# Substitutions in a minibinder against a Bacteroidota sigma-70 region 4 protein

The binder covers a mixed surface of hydrophobic and charged side chains, spread over several target helices and an extended stretch that links them. The target is an RNA polymerase sigma factor 70 region 4 type 2 domain-containing protein from Bacteroidota, and the binder has 65 residues in three helices. All structures and changes in binding come from computation, not measurement.

Target: MTFFRRQTSEKSAYEGLYFRYKHDIFACITRKVENRDDVLDVMQEVCIHLWKSRDKIFSGNAEAIIFNTCKQEISKFYRRTNKKLYSEELFYDLEDSSAQEFKAVKKKEHQLVALEKSIELIIPPLRKTIFKMSKLQGIPHEQIATQLDMSKGAVENQIAKAMIFLKKYHSNC

Starting binder: SPRKERIIRKLNRLIAMFRKDPEAVKTLKSVKKSVENGEPLTDEQIKGLIVVLGKLRAARELHGN

Backbone model:
């Protein structure tokens, strides 16, 4: 017996799903997109996208599909809006609710000083270079591998070994 | 704008955190001035900001915060 689709009630089922997740979708978008007109535009694109993929949503994990759709449409929006994407997206990586206490800022200062010292102690020099390219400069592992004529696995191994050293160094602080 | 003010507050906090890293402070102050003036960031400013945020993420990963 073949599963059959509710073609005549698909609009009603979709509207129920959208209503259920509407606030979560809005919250997801407004966290990354500030301008209200842009928020509404991205919400409309999410709505269209979810309608087109409704068969997957009705038969699968609706929550995961909906949030992945939000991420995709936000990313598409920023790719279309040029340089604003880079500046605004970078700031969204910062914590909004981080402590404003003087102690918290001083603790971070000391951590960043210790980090700088420990990075310069990474050996051999190739491992240090790969760590800086990946963790500090944000270069994707595949691009590092291409630039250094290494396998992606070898690059990932070097980063893992650098992290083991750094974790050991900072556990004694 | 409220968004501009939030970004400036984050930049000020970063400047305080990176006080002993002159290159990071130079980048952050340059970025702050551009944000205050409503100007887009240059490629050099974005590159420097990526490094600053990379250092913050690495410190977070190593200290669990």
């Amino acid at each position: 017996m073949t599963f059959f689709r509710r073609q005549t009630s698909e609009k009603s089922a979709y509207e129920g799903l959208y209503f259920r997740y509407k606030h979560d979708i809005f919250a997801c978008i407004t966290r990354k997109v500030e301008n209200r007109d842009d928020v509404l535009d991205v919400m409309q694109e999410v709505c269209i996208h979810l309608w087109k993929s409704r068969d997957k949503i009705f038969s699968g994990n609706a929550e995961a599909i909906i949030f992945n759709t939000c991420k995709q449409e936000i990313s598409k929006f920023y790719r279309r809006t040029n340089k604003k994407l880079y500046s605004e997206e970078l700031f969204y990586d910062l914590e909004d609710s981080s402590a404003q206490e003087f102690k918290a800022v001083k603790k971070k200062e000391h951590q960043l000083v210790a980090l700088e010292k420990s990075i310069e102690l990474i050996i051999p020099p190739l491992r240090k270079t790969i760590f800086k390219m990946s963790k500090l400069q944000g270069i994707p592992h595949e691009q590092i591998a291409t630039q250094l004529d290494m396998s992606k696995g070898a690059v990932e191994n070097q980063i893992a070994k650098a992290m083991i050293f750094l974790k050991k160094y900072h556990s004694n602080c | 704008s409220p968004r501009k003010e939030r970004i400036i507050r984050k930049l000020n906090r970063l400047i305080a955190m990176f006080r002993k890293d002159p290159e990071a402070v130079k980048t952050l102050k340059s970025v702050k001035k551009s944000v205050e003036n409503g100007e887009p960031l240059t490629d050099e400013q974005i590159k420097g900001l990526i490094v600053v945020l990379g250092k913050l993420r690495a410190a977070r990963e190593l200290h669990g915060n």

Headings name substitutions in the binder. Each mutant is built on and compared with the reference, the best design so far.

## Proline 40 to glycine, alanine 59 to valine, histidine 63 to phenylalanine

Loop residue Pro40 has no lasting contact. In helix 3, Ala59 grazes target Leu112 and Leu115, while His63 meets target Gln111 and hydrogen-bonds to target His170. Computed binding goes up, and this mutant becomes the reference. Val59 rests against target Gln111, Leu112 and Leu115, Phe63 keeps both partners without the hydrogen bond, and Gly40 makes only glancing contacts. Fuller hydrophobic packing may explain the gain.

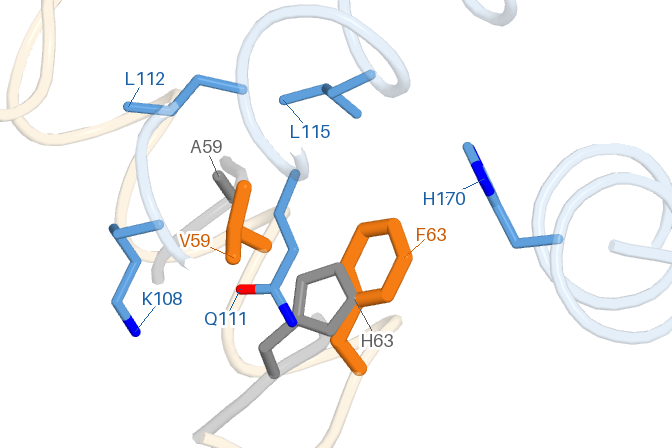
Histidine 63 to phenylalanine and alanine 59 to valine near target Gln111, Leu112, Leu115 and His170, with old side chains gray, new ones orange and target residues blue. Each close-up shows one of several predicted models, with close polar atoms joined by dashes; the discussion ignores those that don't recur across predictions.

## Alanine 16 to asparagine, methionine 17 to leucine

In helix 1, Ala16 brushes target Val105 and Glu109, and Met17 lies on target Val105 and Lys108. The pair is predicted to be harmful and is dropped. Leu17 reaches target Phe102, Lys108, Glu109 and Leu112, but the binder shifts, perhaps into a poorer overall fit.

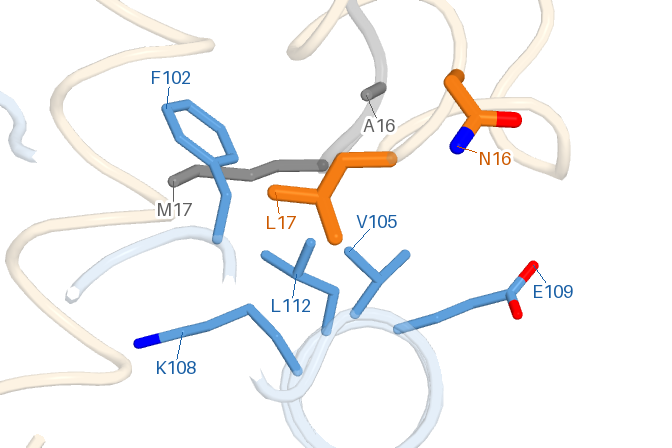
Methionine 17 to leucine and alanine 16 to asparagine near target Phe102, Val105 and Lys108.

## Isoleucine 7 to threonine, glutamate 61 to arginine

Ile7 touches target Phe91, while Glu61 forms a salt bridge with target Lys135 and contacts target Met163. Computed binding holds about level, so the reference stands. Thr7 loses its contact, and Arg61 keeps Met163 but brings a like charge near Lys135. Neither original interaction appears essential here.

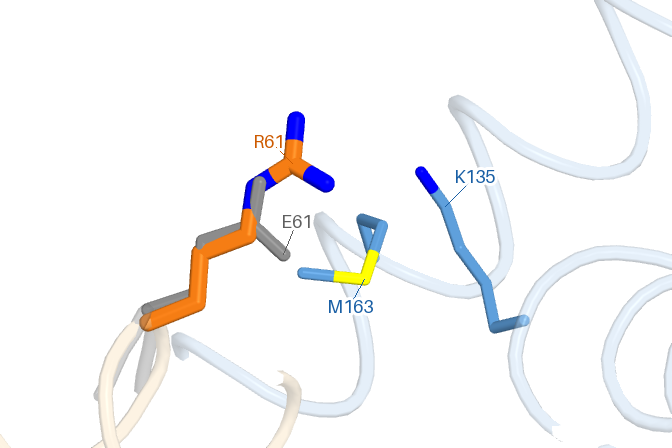
Glutamate 61 to arginine beside target Lys135 and Met163.

## Leucine 11 to alanine, arginine 19 to asparagine, arginine 60 to alanine

Leu11 contacts target Phe91, Arg19 pairs with target Glu109 near the like-charged target Lys106, and Arg60 skims target Asp93. The set is predicted to be harmless, but is not adopted. Neither alanine holds a contact. Asn19 hydrogen-bonds to Glu109, and relief from repulsion may offset the lost salt bridge.

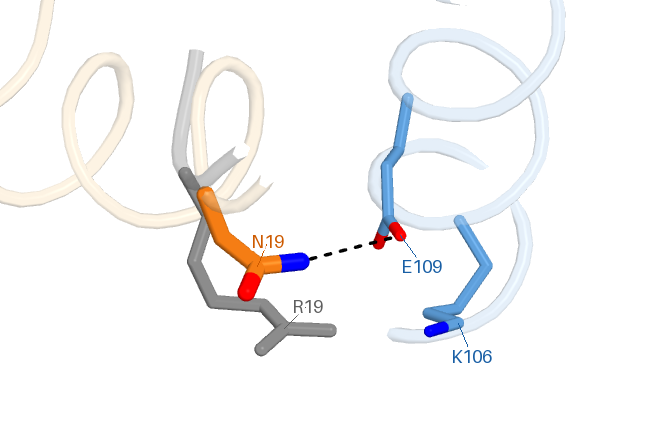
Arginine 19 to asparagine beside target Lys106 and Glu109.

## Arginine 9 to isoleucine, lysine 20 to arginine, valine 59 to phenylalanine

Arg9 has no regular partner, Lys20 lies against target Glu109 and Val113, and Val59 sits among target Gln111, Leu112 and Leu115. Computed binding goes down sharply, and the mutant is discarded. The binder cannot be placed reliably, so contacts offer no explanation, though a phenyl ring could overfill the space at 59.

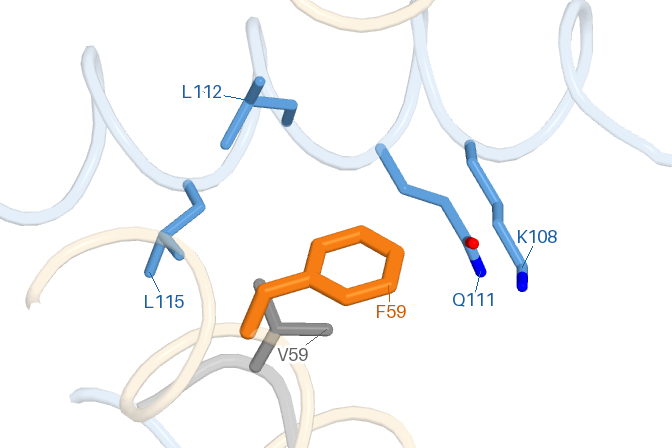
Valine 59 to phenylalanine near target Gln111, Leu112 and Leu115.

## Aspartate 43 to proline, alanine 58 to valine

In helix 3, Asp43 makes a salt bridge with target Lys84, and Ala58 touches target Leu115. The pair is predicted to be helpful and enters the reference. Pro43 gives up the bridge, while Val58 adds target Phe131 and Lys135, plausibly filling a hydrophobic recess.

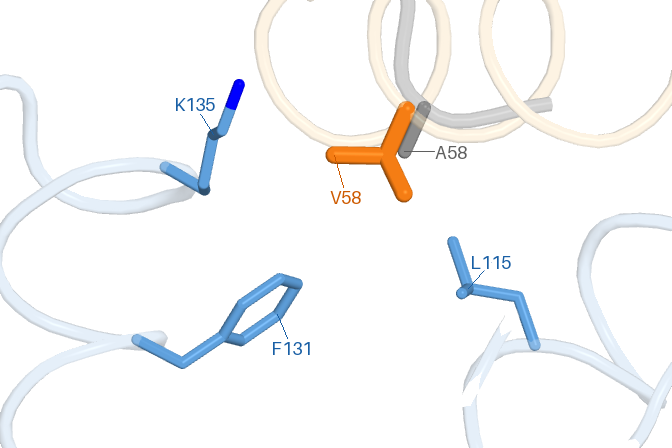
Alanine 58 to valine among target Leu115, Phe131 and Lys135.

## Methionine 17 to aspartate, valine 58 to leucine

Met17 covers target Val105 and Lys108, and Val58 meets target Leu115, Phe131 and Lys135. Computed binding goes down, and neither substitution is kept. Asp17 retains only Lys108. Leu58 has the same partners as valine, but the binder moves and its Glu61 loses the bridge to Lys135, possibly through crowding.

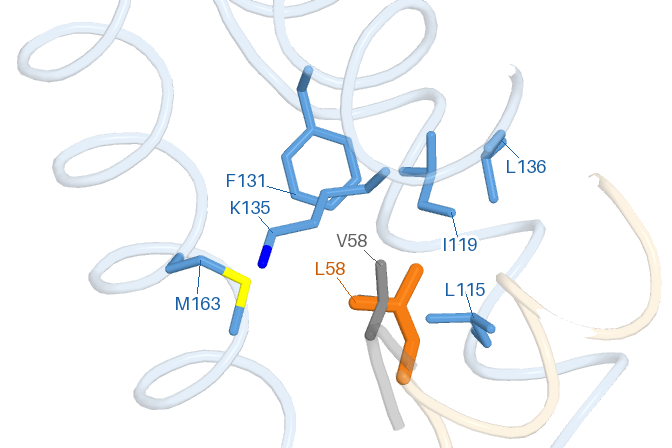
Valine 58 to leucine near target Leu115, Phe131, Lys135 and Leu136.

## Methionine 17 to phenylalanine, leucine 56 to serine

Met17 and helix 3 residue Leu56 share target Lys108, and also touch target Val105 and Leu112, respectively. This mutant is predicted to be very harmful and is set aside. Phe17 trades Val105 for Leu112, and Ser56 loses contact. The ring may fit badly, or serine may leave a gap.

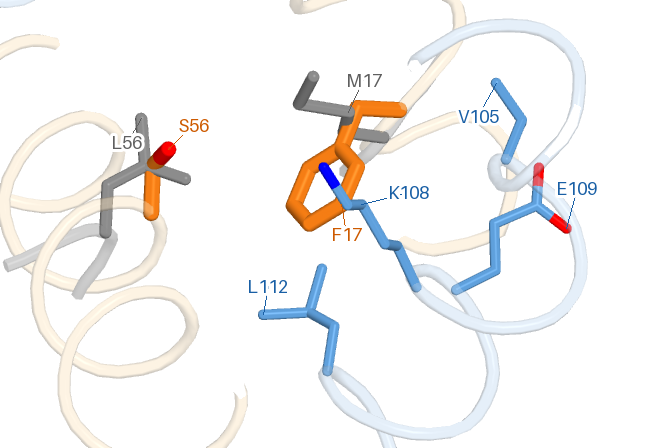
Methionine 17 to phenylalanine and leucine 56 to serine near target Val105, Lys108 and Leu112.

## Isoleucine 7 to tyrosine, methionine 17 to leucine, leucine 41 to proline

Ile7 rests on target Phe91, Met17 on target Val105 and Lys108, and loop residue Leu41 grazes target Asn82 and Ser87. The reference stays, because computed binding goes down. Tyr7 adds a hydrogen bond to the backbone of target Tyr86, Pro41 touches that tyrosine, and Leu17 keeps methionine's partners. Binder Lys10 leaves target Leu94, but the contacts reveal no clear cause.

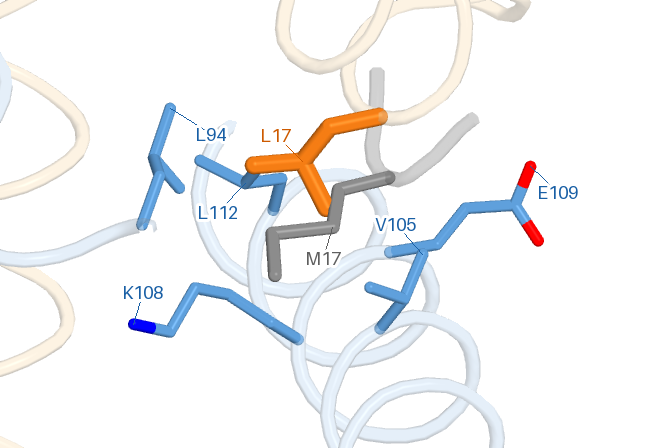
Methionine 17 to leucine near target Val105 and Lys108.

## Valine 31 to leucine, valine 51 to asparagine, leucine 62 to asparagine

Val31, in helix 2, brushes target Phe91. In helix 3, Val51 brushes target Leu136, and Leu62 lies on target Met163, Leu166 and Lys167. Together the substitutions are predicted to be harmful, and none survives. Leu31 makes no contact. Asn51 and Asn62 hydrogen-bond to the target backbone at Leu136 and Lys167, which may not repay the cost of removing water from their amides.

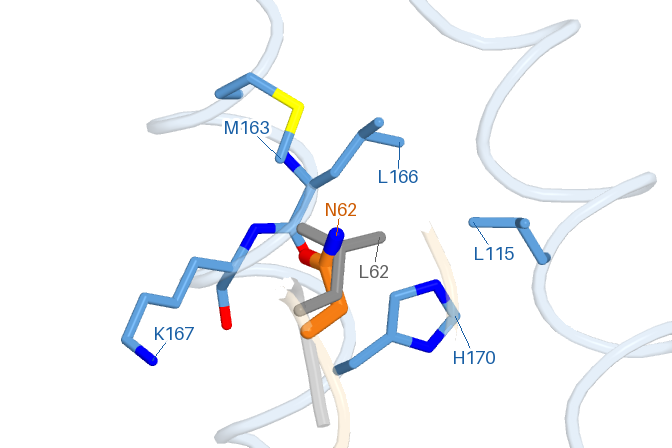
Leucine 62 to asparagine near target Met163, Leu166, Lys167 and His170.

## Methionine 17 to glutamate, proline 43 to aspartate, leucine 53 to lysine

Met17 contacts target Val105 and Lys108, Pro43 has no partner, and Leu53, in helix 3, touches target Leu90. Computed binding goes up, giving a new reference. Glu17 keeps both contacts, and Asp43 restores the bridge to target Lys84. Lys53 pairs with target Asp93 and hydrogen-bonds to the Leu90 backbone. Better charge matching is a likely reason, although no single substitution can be credited.

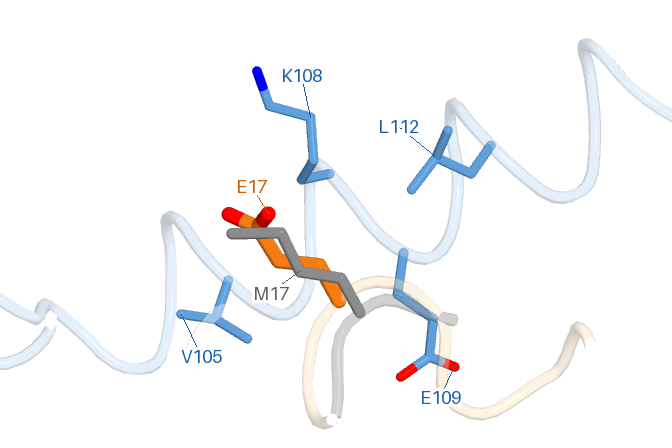
Methionine 17 to glutamate near target Val105 and Lys108.

## Arginine 6 to tyrosine, arginine 13 to phenylalanine, glutamate 61 to glutamine

Arg6 and Glu61 form salt bridges with target Glu88 and Lys135, and Arg13 lies against target Glu95 and Val105. The combination is predicted to be harmful and is rejected. Tyr6 makes only faint contacts, Phe13 meets target Ser98, Gln100 and Val105, and Gln61 hydrogen-bonds to Lys135. Binder Arg9 also loses target Asp96, suggesting that this acidic stretch prefers a positive partner.

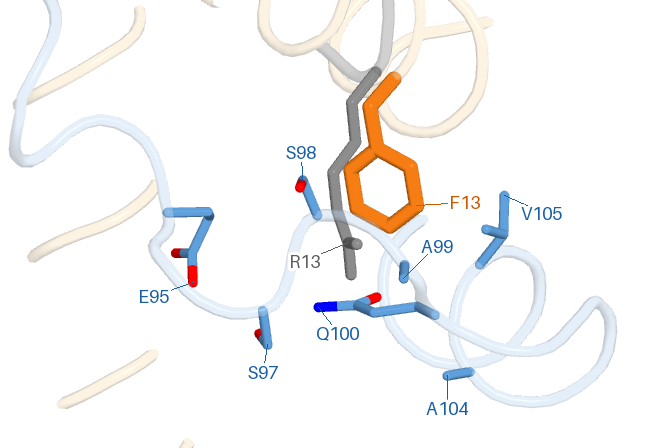
Arginine 13 to phenylalanine near target Glu95, Ser98, Gln100 and Val105.

## Arginine 9 to lysine, aspartate 43 to serine, leucine 62 to tyrosine

Arg9 pairs with target Asp96, Asp43 pairs with target Lys84, and Leu62 contacts target Leu166 and Lys167. Computed binding goes down, leaving the reference in place. Tyr62 adds target His170, but both salt bridges disappear, as does that of binder Glu61. Their combined loss may outweigh the added packing.

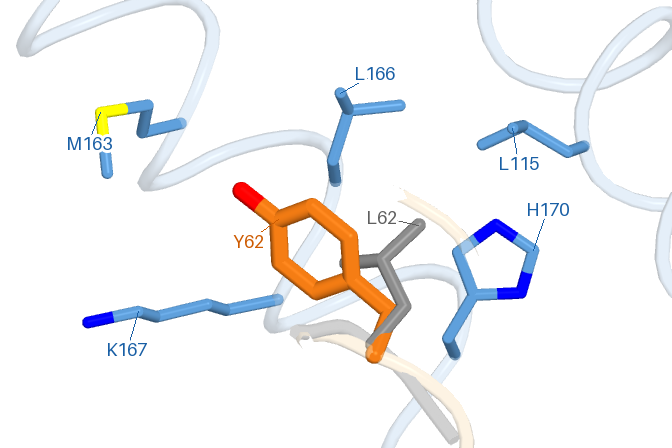
Leucine 62 to tyrosine near target Leu166, Lys167 and His170.

## Isoleucine 7 to phenylalanine, threonine 42 to arginine, glutamate 61 to methionine

Ile7 touches target Phe91, loop residue Thr42 skims target Asn82 and Lys83, and Glu61 engages target Lys135 and Met163. The mutant is predicted to be harmful and goes no further. Phe7 moves to target Ser87 and Glu88, Arg42 finds no partner, and Met61 keeps only Met163. Binder Arg3, Lys4 and Arg9 lose salt bridges, perhaps because the ring disturbs helix 1.

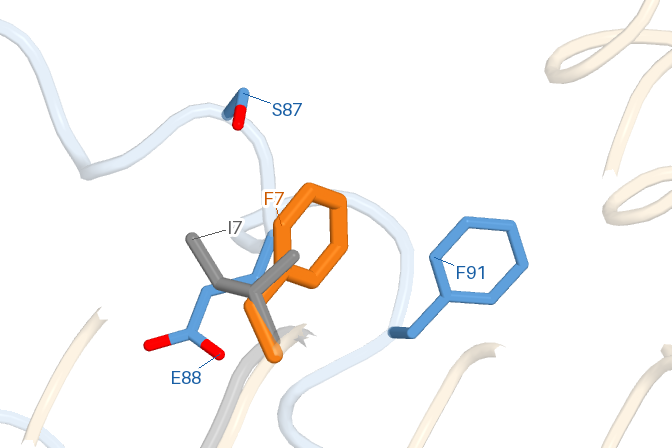
Isoleucine 7 to phenylalanine near target Ser87, Glu88 and Phe91, with the old binder overlaid on the new pose.

## Glycine 38 to asparagine, leucine 56 to lysine, valine 58 to isoleucine

Loop residue Gly38 grazes target Glu34 and Asn35, Leu56 rests on target Lys108, and Val58 on target Leu115 and Phe131. With computed binding down, the reference is retained. Asn38 contacts Glu34 and Ile58 adds target Lys135, but Lys56 sits near the like-charged Lys108, a plausible source of repulsion.

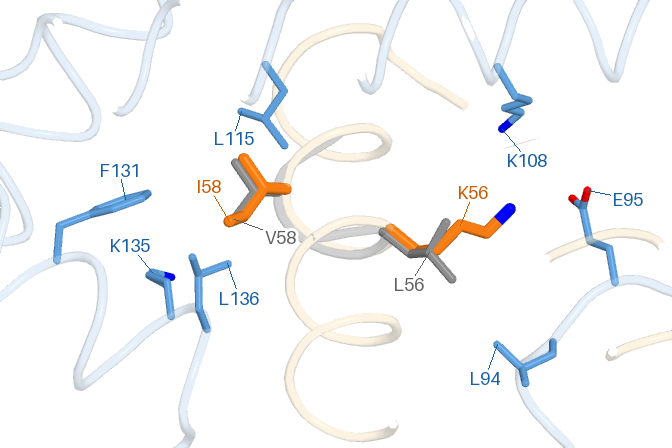
Valine 58 to isoleucine and leucine 56 to lysine near target Lys108, Leu115 and Phe131.

## Arginine 3 to glutamine, phenylalanine 18 to leucine, glutamate 61 to glycine

Arg3 pairs with target Glu88, Phe18 lies on target Leu112, and Glu61 meets target Lys135 and Met163. These substitutions are predicted to be harmful and are not retained. Gln3 touches Glu88 without a salt bridge, Leu18 keeps Leu112, and Gly61 loses both partners. Glycine may also loosen helix 3, which loses contacts with target Leu136 and Gln137.

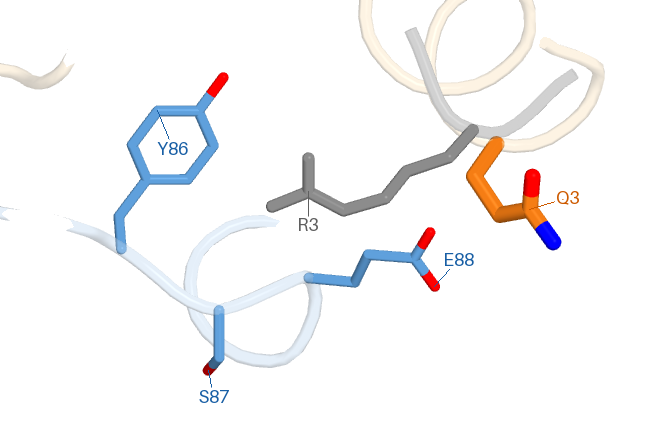
Arginine 3 to glutamine near target Tyr86, Ser87 and Glu88.

## Final design and target preferences

The best design is the mutant that introduces Glu17 and Lys53 and restores Asp43, while carrying Gly40, Val58, Val59 and Phe63. Its predicted binding is far better than at the start, and its interface is modelled with confidence.

Final binder: SPRKERIIRKLNRLIAEFRKDPEAVKTLKSVKKSVENGEGLTDEQIKGLIVVKGKLRVVRELFGN

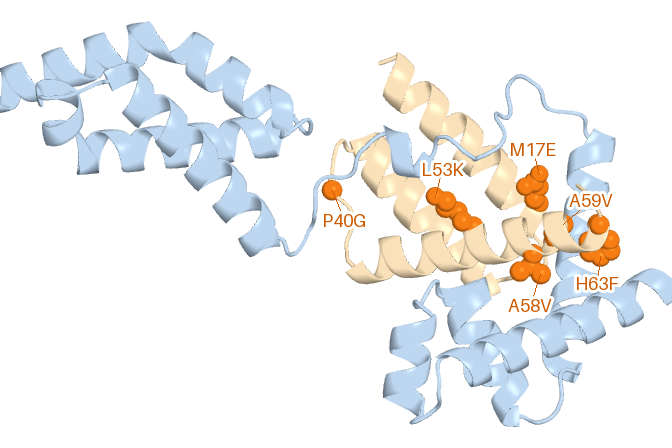
The final complex, with the target pale blue, the binder pale orange and side chains that differ from the start as orange spheres.

The predictions favor hydrophobic packing along binder helix 3: valines at 58 and 59 around target Leu115, leucine at 56 against target Lys108, leucine at 62 against target Leu166, and phenylalanine at 63 beside target His170. Binder Ile7, Leu11 and Leu49 cover target Phe91, although smaller residues at 7 or 11 appear tolerable.

Around this packing, the predictions favor matched charges: binder Arg3, Arg6, Arg9 and Lys53 facing target Glu88, Asp96 and Asp93, and binder Asp43, Glu17 and Glu61 near target Lys84, Lys108 and Lys135. Individual salt bridges can be dispensable.

They disfavor aromatic rings at binder position 7, anything larger than valine at 58 or 59, leucine, phenylalanine or aspartate at 17, serine or lysine at 56, and asparagine or tyrosine at 62. Because every mutant combines substitutions, each of these preferences remains an inference.